The starting design is a 67-residue minibinder that lays two helices and the loop between them against its target, a GNAT family acetyltransferase from Streptococcus.

Target sequence: MLISNGDMEKRPVRLLSKEYKKVKKLYESAFPAYERLPYLPLVLLATRKNTHFDAYYDGDTFCGFTYSVMSKEAVYILFLAVNDVHRGKGYGSAILEDFKERAGQRALVLTIEPLESDAKNYDERLKRLTFYERNGFKATPYTYHEGKEYYTVLATHDHLDEKELETLFKRAICYMVPVKLTK

Starting binder: GEEAEIERRAFVRLARYFILIAEGEAEVEDPEDVREPFRLYLIHVAEHSGDDPDLQRRAREAAERLA

Predicted complex (target, then binder):
């Protein structure tokens, strides 16, 4: 069953909100420690212009969350997680439809673990890639490097300015770790 | 464990980075946009770094600079 974008409620994740602990728990279960930034700074940095840290609800049901940073040309989805007990209900696609509506002409951009045949979580990586491909994302020629970690960059648009994209990635994490794009 | 250690190192590294920004020793693209988030985080660091008095003092001083 697909959930209409208009039926989902978004609530900002703030220091004194009900969403703070709820989203923290999902964040820590959905992303391994090497992918995570410290949670308190993320919540505080979400008050920046063009930064959105949102919990998603279907009625009273907590469905997932996103963390995103927008520029003039792109919307970078830094984190997107759907609550495990609700996977397979179309919530992920509904969240991405919300982004497409808010983005207007801007590209949606995100990173995923590369599809490597020897990865211990290969099936999870393949499911994630397939999910984004079904939702209009394609691999770009860019690899996103964050320290020792590297990720495939996916986008909805074919031609993204490398320097502008790199700046967006760095700003999204407020320059907390070294970031580089390579081809 | 390993996850706790990774998170503790990230906490300290981020605090030191924000301190350098506040002291004018490092640059950030849009300083006004991050001034308040940085300040609030440094206040938190000062409250939770009693076991590292130097970090605690620097965090407090840096938060005051961003006020």
């Amino acid at each position: 069953m697909l959930i209409s974008n208009g039926d989902m409620e978004k609530r900002p994740v703030r220091l004194l909100s009900k969403e703070y602990k709820k989203v923290k728990k999902l964040y820590e279960s959905a992303f391994p420690a090497y992918e995570r930034l410290p949670y308190l700074p993320l919540v505080l940095l979400a008050t920046r212009k063009n930064t959105h840290f949102d919990a998603y609800y279907d009625g009273d049901t907590f469905c997932g969350f996103t963390y995103s940073v927008m520029s003039k040309e792109a919307v970078y989805i830094l984190f997107l997680a759907v609550n495990d007990v609700h996977r397979g209900k179309g919530y992920g696609s509904a969240i991405l439809e919300d982004f497409k509506e808010r983005a207007g002409q801007r590209a949606l951009v995100l990173t995923i673990e590369p599809l490597e045949s020897d990865a211990k979580n290969y099936d999870e990586r393949l499911k994630r890639l397939t999910f984004y491909e079904r939702n209009g994302f394609k691999a770009t020629p860019y690899t996103y490097h964050e320290g020792k970690e590297y990720y495939t960059v996916l986008a909805t648009h074919d031609h993204l300015d490398e320097k502008e994209l790199e700046t967006l990635f760095k700003r999204a994490i407020c320059y907390m770790v070294p970031v580089k794009l390579t081809k | 464990g390993e996850e706790a250690e990774i998170e503790r190192r990230a906490f300290v590294r981020l605090a030191r980075y924000f301190i350098l920004i506040a002291e004018g020793e490092a640059e950030v693209e849009d300083p006004e946009d991050v001034r308040e988030p940085f300040r609030l985080y440094l206040i938190h660091v000062a409250e939770h770094s009693g076991d590292d008095p130097d970090l605690q003092r620097r965090a407090r001083e840096a938060a005051e600079r961003l006020a």

The binder's first helix runs across target A33, R36, P38, P41 and M176. Its loop meets target Y175, and its second helix covers target L40, L44 and L45, reaching R48, K49 and C174. All structures and effects here are model predictions, untested by experiment.

Each candidate edits the incumbent, the best design so far, and is compared with it. Edits carry forward only when a candidate becomes the incumbent.

## Candidate 1: P37A

Problem: Binder P37, in the second helix, rests against target L44 and L45. Is predicted binding lower or higher after P37A?

Solution: Lower. The model cannot place this candidate with confidence. Proline's compact ring may fit the two leucines in a way that alanine's methyl group cannot.

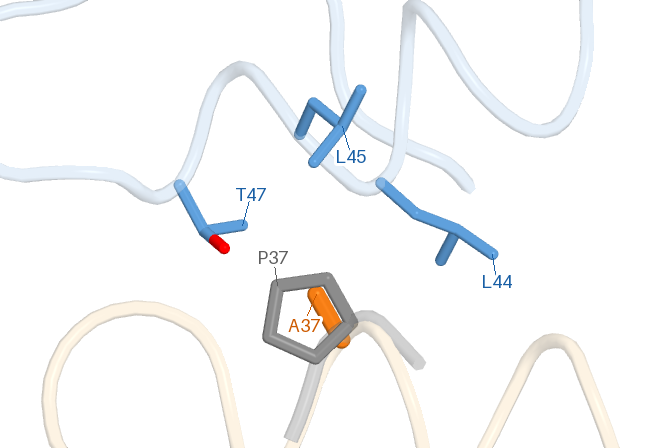
P37A near target L44, L45 and T47, with the old side chain gray, the new one orange and target residues blue. These views use one predicted model apiece and draw its polar contacts as dashes; a bond that most other predictions lack is treated as absent in the text.

## Candidate 2: F38W

Problem: Binder F38, in the second helix, contacts target C174. Is F38W predicted to make a better, worse or equivalent binder?

Solution: A worse binder. No reliable pose emerges, so it is only an inference that tryptophan's double ring is too large here.

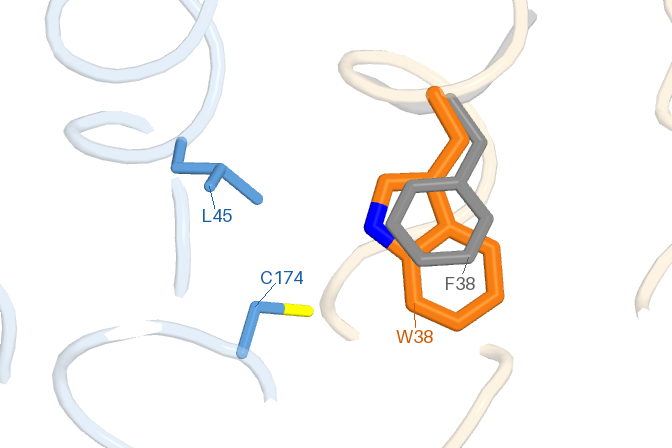
F38W overlaid on the earlier design's pose, beside target L45 and C174.

## Candidate 3: R13Y

Problem: Binder R13, in the first helix, grazes target M176 and V177. In the model, does R13Y tighten or loosen the complex?

Solution: It loosens the modelled complex and leaves the binder's placement uncertain. A rigid ring may suit this edge less well than a flexible, charged chain.

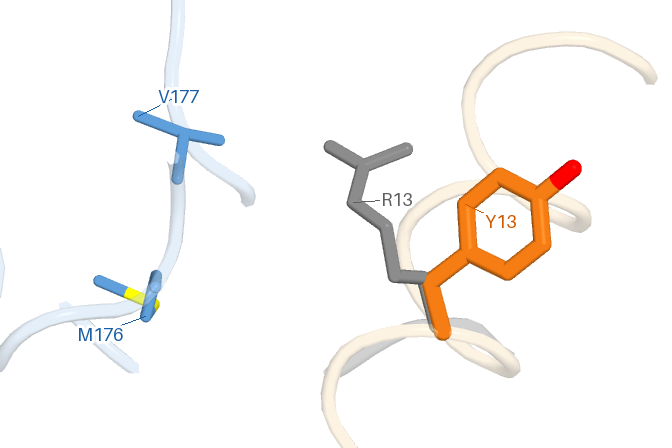
R13Y overlaid on the earlier design's pose, beside target M176 and V177.

## Candidate 4: Y17R

Problem: Binder Y17, in the first helix, leans on target Y175. Does Y17R lower or raise predicted binding?

Solution: Predicted binding is far higher, and this candidate becomes the incumbent. R17 hydrogen-bonds to the backbone of target Y175. Binder L14 also gains target P38, while binder Y41 loses target L44. Arginine is a long hydrogen-bond donor, and reaching the backbone is probably worth more than the old contact between tyrosines.

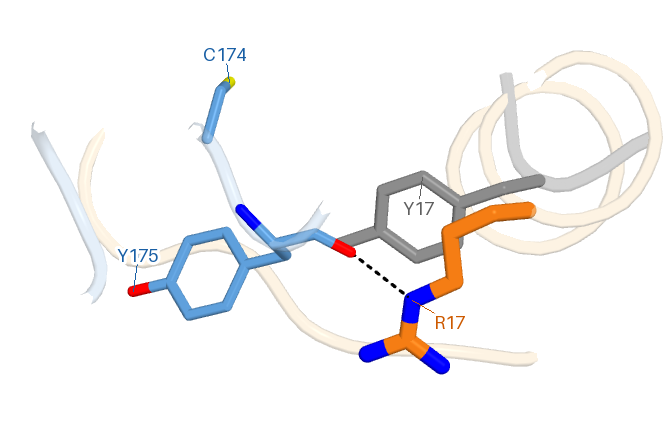
Y17R beside target C174 and Y175.

## Candidate 5: P37T

Problem: Binder P37 sits on target L44 and L45. Should we expect a better, worse or equivalent binder from P37T?

Solution: A far worse one, according to the model, which finds no dependable pose. Threonine brings a hydroxyl to a greasy patch. Since alanine also fares poorly, proline's particular shape probably matters too.

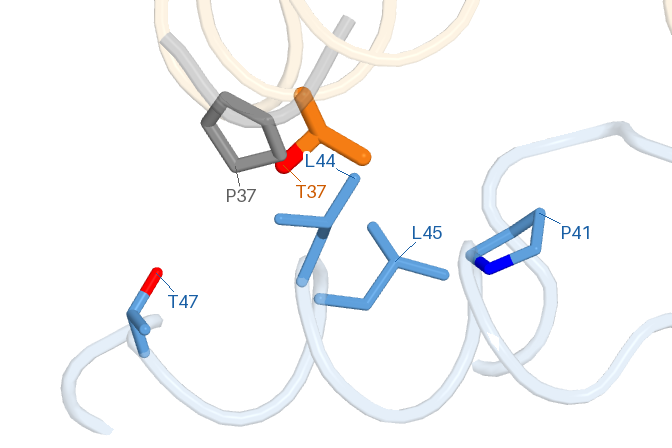
P37T among target P41, L44, L45 and T47.

## Candidate 6: L40Y

Problem: Binder L40, in the second helix, touches target L44. Does L40Y tighten or loosen the computed complex?

Solution: It loosens the computed complex greatly. Y40 still touches target L44, so the contacts do not explain the drop. A larger, more polar side chain may simply match that leucine less well.

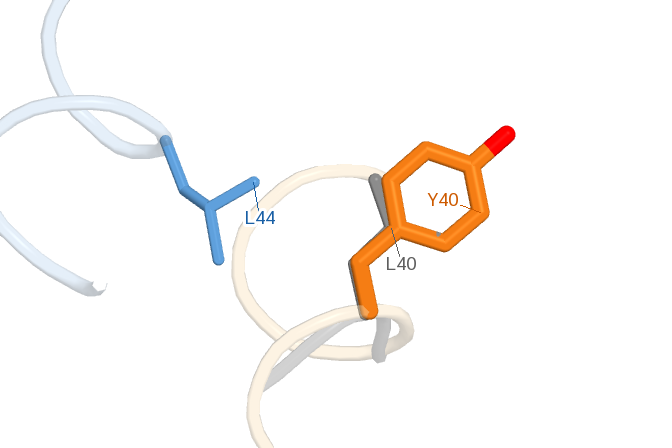
L40Y beside target L44.

## Candidate 7: A10V and V34F

Problem: Binder A10, in the first helix, meets target P38, and binder V34, in the second, meets target R48 and C174. Is predicted binding lower or higher after A10V with V34F?

Solution: Far lower, although the contacts spread. V10 keeps target P38, and F34 adds target R171 and Y175. Binder E29 gains a backbone hydrogen bond to target Y175, and binder D33 a salt bridge to target R171. The extra bulk may strain the fit, but neither edit can be blamed individually.

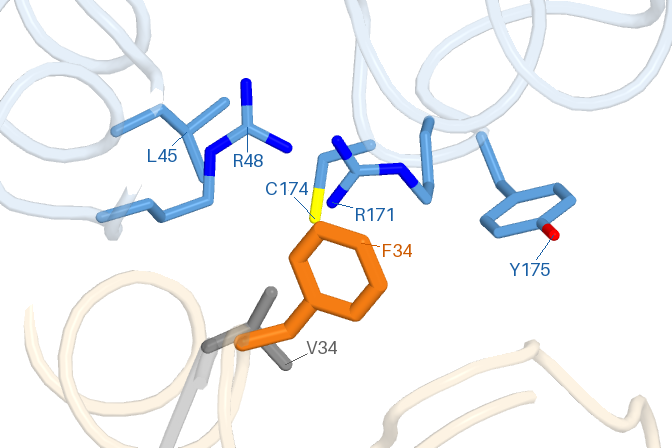
V34F among target L45, R48, R171, C174 and Y175.

## Candidate 8: Y41F

Problem: Binder Y41, in the second helix, lies against target L40 and P41. Evaluate Y41F: is the predicted binder better, worse or equivalent?

Solution: Better, so F41 joins R17 in the incumbent. The ring keeps both partners. Removing the hydroxyl probably spares the cost of drawing a polar group out of water and against a nonpolar surface.

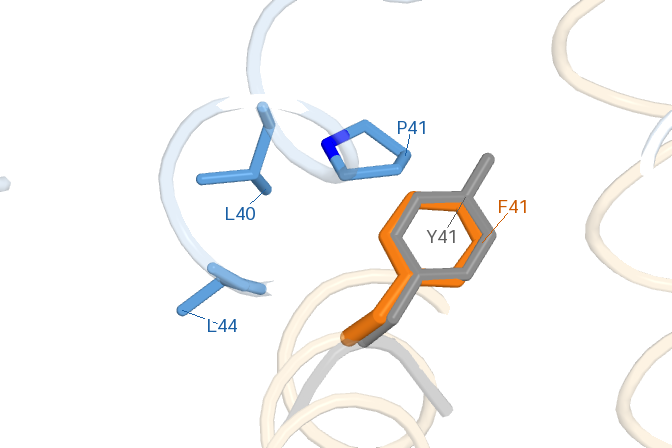
Y41F beside target L40, P41 and L44.

## Candidate 9: L14P

Problem: Binder L14, in the first helix, contacts target P38, P41 and M176. In the model, does L14P tighten or loosen the complex?

Solution: The modelled complex is much looser. P14 keeps only target M176. Binder F11 gains target P38 and binder F41 gains target L44, but binder E3 and I6 leave target A33, and binder E7 loses its salt bridge to target R36. Proline lacks the backbone hydrogen that helps hold a helix together, and likely distorts this one.

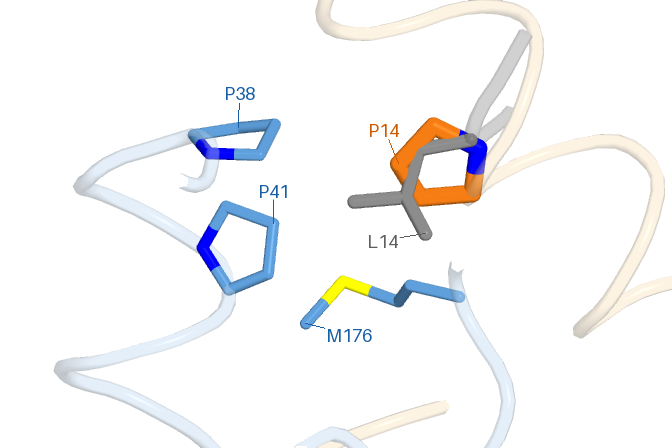
L14P beside target P38, P41 and M176.

## Candidate 10: L14A

Problem: Binder L14 again starts against target P38, P41 and M176. Is computed binding lower or higher after L14A?

Solution: Higher, and the incumbent takes on A14. Alanine itself keeps only target M176, but binder A10 settles on target P38, binder F18 reaches target P41, and binder D30 forms a salt bridge with target K49. Binder V34 loses target C174. A small residue that, unlike proline, favors a helix may let its neighbors sit closer.

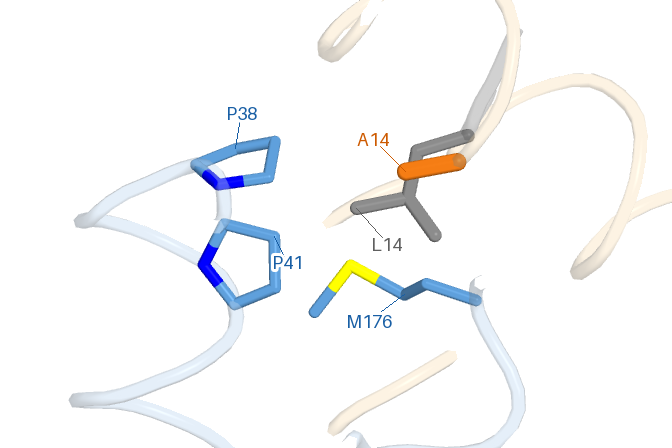
L14A beside target P38, P41 and M176.

## Candidate 11: A26L

Problem: Binder A26, in the loop, has no lasting contact with the target. Does the model rate A26L better, worse or equivalent?

Solution: Equivalent, so the incumbent stays. L26 finds no steady partner either, which probably explains the result. Binder R13 and R17 gain target V177, and R17 also meets target P178, without a clear benefit.

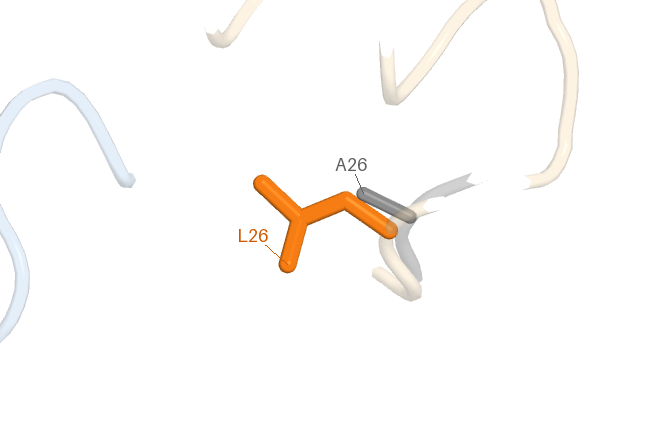
A26L, with no target residue close enough to be drawn.

## Candidate 12: F11Q and F38Y

Problem: Binder F11, in the first helix, brushes target P38, while binder F38 now rests on target L45. Do F11Q and F38Y together tighten or loosen the modelled complex?

Solution: They are predicted to loosen it. Q11 skims target P38 and L40, and Y38 keeps target L45 while hydrogen-bonding to the backbone of target C174. Binder E3 shifts from target A33 toward the like-charged target E28. Binder E7 moves away from that glutamate and onto target P38, losing its salt bridge to target R36. These shifts may outweigh the new bond, though the two edits cannot be separated.

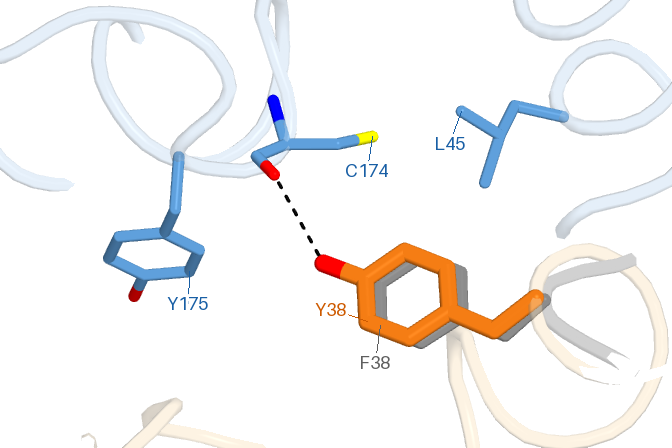
F38Y beside target L45, C174 and Y175.

## Candidate 13: F11Y

Problem: Binder F11 makes only glancing contact with target P38. Is predicted binding lower or higher after F11Y?

Solution: Neither; it is essentially the same, and the edit is not kept. Y11 touches target P38 just as lightly, so its hydroxyl can probably stay in water.

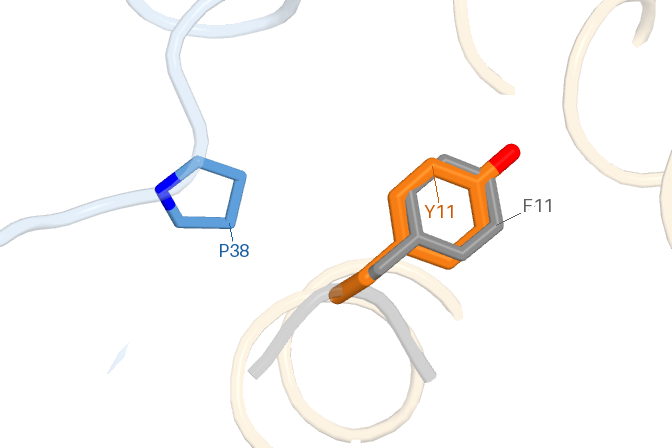
F11Y beside target P38.

## Candidate 14: F18I

Problem: Binder F18, in the first helix, spans target P41, L45 and M176. Is F18I expected to give a better, worse or equivalent binder?

Solution: An equivalent one, so F18 stays. Binder I18 contacts target Y175 instead. Binder A14 moves from target M176 to Y175, while the hydrogen bond from binder R17 moves the opposite way along the target backbone. Binder V28 loses target Y175, and binder E29 gains target K170. The gains and losses appear to cancel.

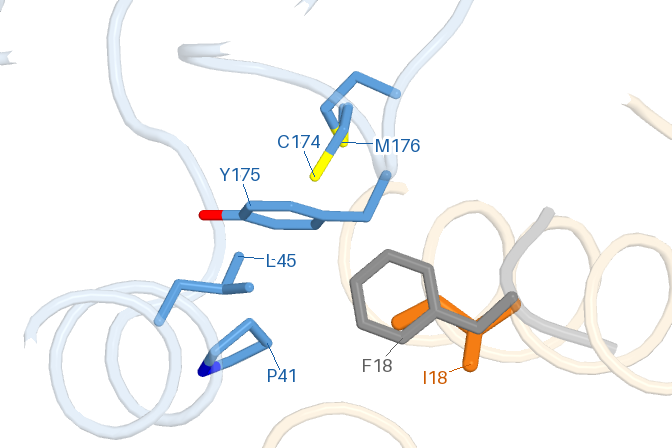
F18I among target P41, L45, C174, Y175 and M176.

## Candidate 15: F38D

Problem: Binder F38 lies against target L45. In the model, does F38D tighten or loosen the complex?

Solution: It loosens the modelled complex severely, leaving no trustworthy pose. Aspartate probably pays heavily for bringing a charge to this nonpolar spot.

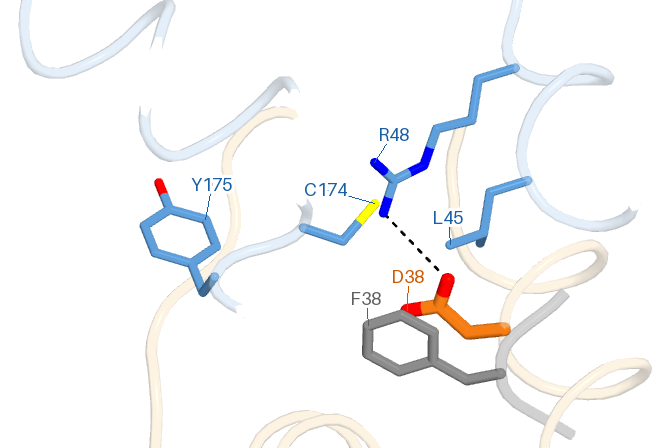
F38D among target L45, R48, C174 and Y175.

## Candidate 16: A26L and F38V

Problem: Binder A26 has no steady target partner, and binder F38 contacts target L45. Is predicted binding lower or higher after A26L with F38V?

Solution: Higher, and both edits enter the incumbent. L26 only grazes target Y175, as V38 does target C174. Binder R13, A14 and R17 gain target V177, P38 and P178, respectively. Since A26L alone is neutral, F38V likely drives the gain, though the pair may cooperate. A smaller side chain that stays nonpolar may help the binder seat itself, consistent with the poorer candidates carrying tryptophan, tyrosine or aspartate here.

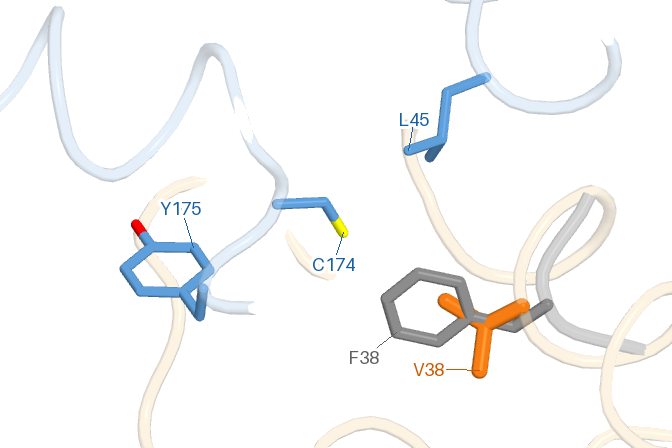
F38V beside target L45, C174 and Y175.

## Candidate 17: E3I

Problem: Binder E3, early in the first helix, touches target A33. Evaluate E3I: is the predicted binder better, worse or equivalent?

Solution: Equivalent, and the incumbent stands. I3 only brushes target A33 and R36, which suggests that a nonpolar side chain has little to gain at this edge.

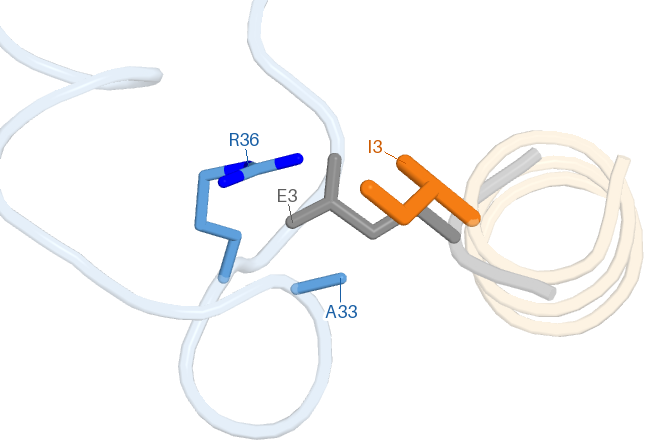
E3I beside target A33 and R36.

## What the target wants

The best design overall is candidate 16, which carries L14A, Y17R, A26L, F38V and Y41F. It is predicted to bind far better than the start, and its interface is modelled with confidence.

Final binder: GEEAEIERRAFVRAARRFILIAEGELEVEDPEDVREPVRLFLIHVAEHSGDDPDLQRRAREAAERLA

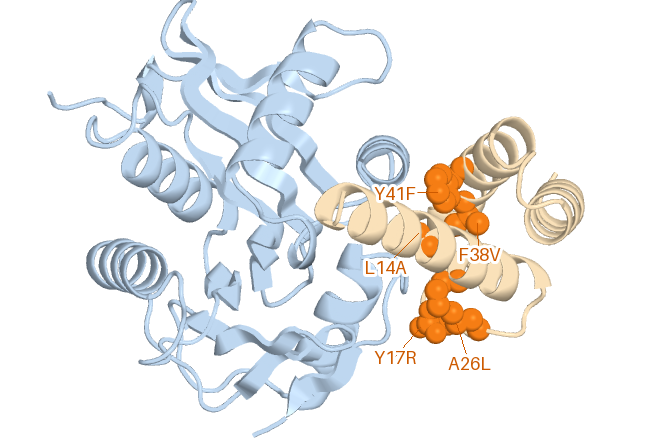
The final complex, with the target pale blue, the binder pale orange and side chains that differ from the start as orange spheres.

On the binder's first helix, the predictions favor arginine at 17, where it bonds to the backbone of target Y175 and lies along target M176 and P178. They favor a small, helix-friendly residue at 14, facing target P38 and M176, and arginine over tyrosine at 13. The salt bridge from binder E7 to target R36 looks worth preserving, since both candidates seen to lose it fare worse.

On the second helix, they favor nonpolar side chains of the right size: proline at 37 against target L44 and L45, valine at 38 near target C174, leucine at 40 against target L44, and phenylalanine at 41 against target L40 and P41. Elsewhere, binder positions 3, 11, 18 and 26 tolerate the single edits tried.

The predictions argue against proline at binder position 14, hydroxyl groups at 37, 40 or 41, charge or extra bulk at 38, and enlarging 10 and 34 together. Added contacts alone do not ensure a gain. What the model favors is a compact, nonpolar face over the target's leucines and prolines, with an arginine reaching the backbone of the neighboring target loop.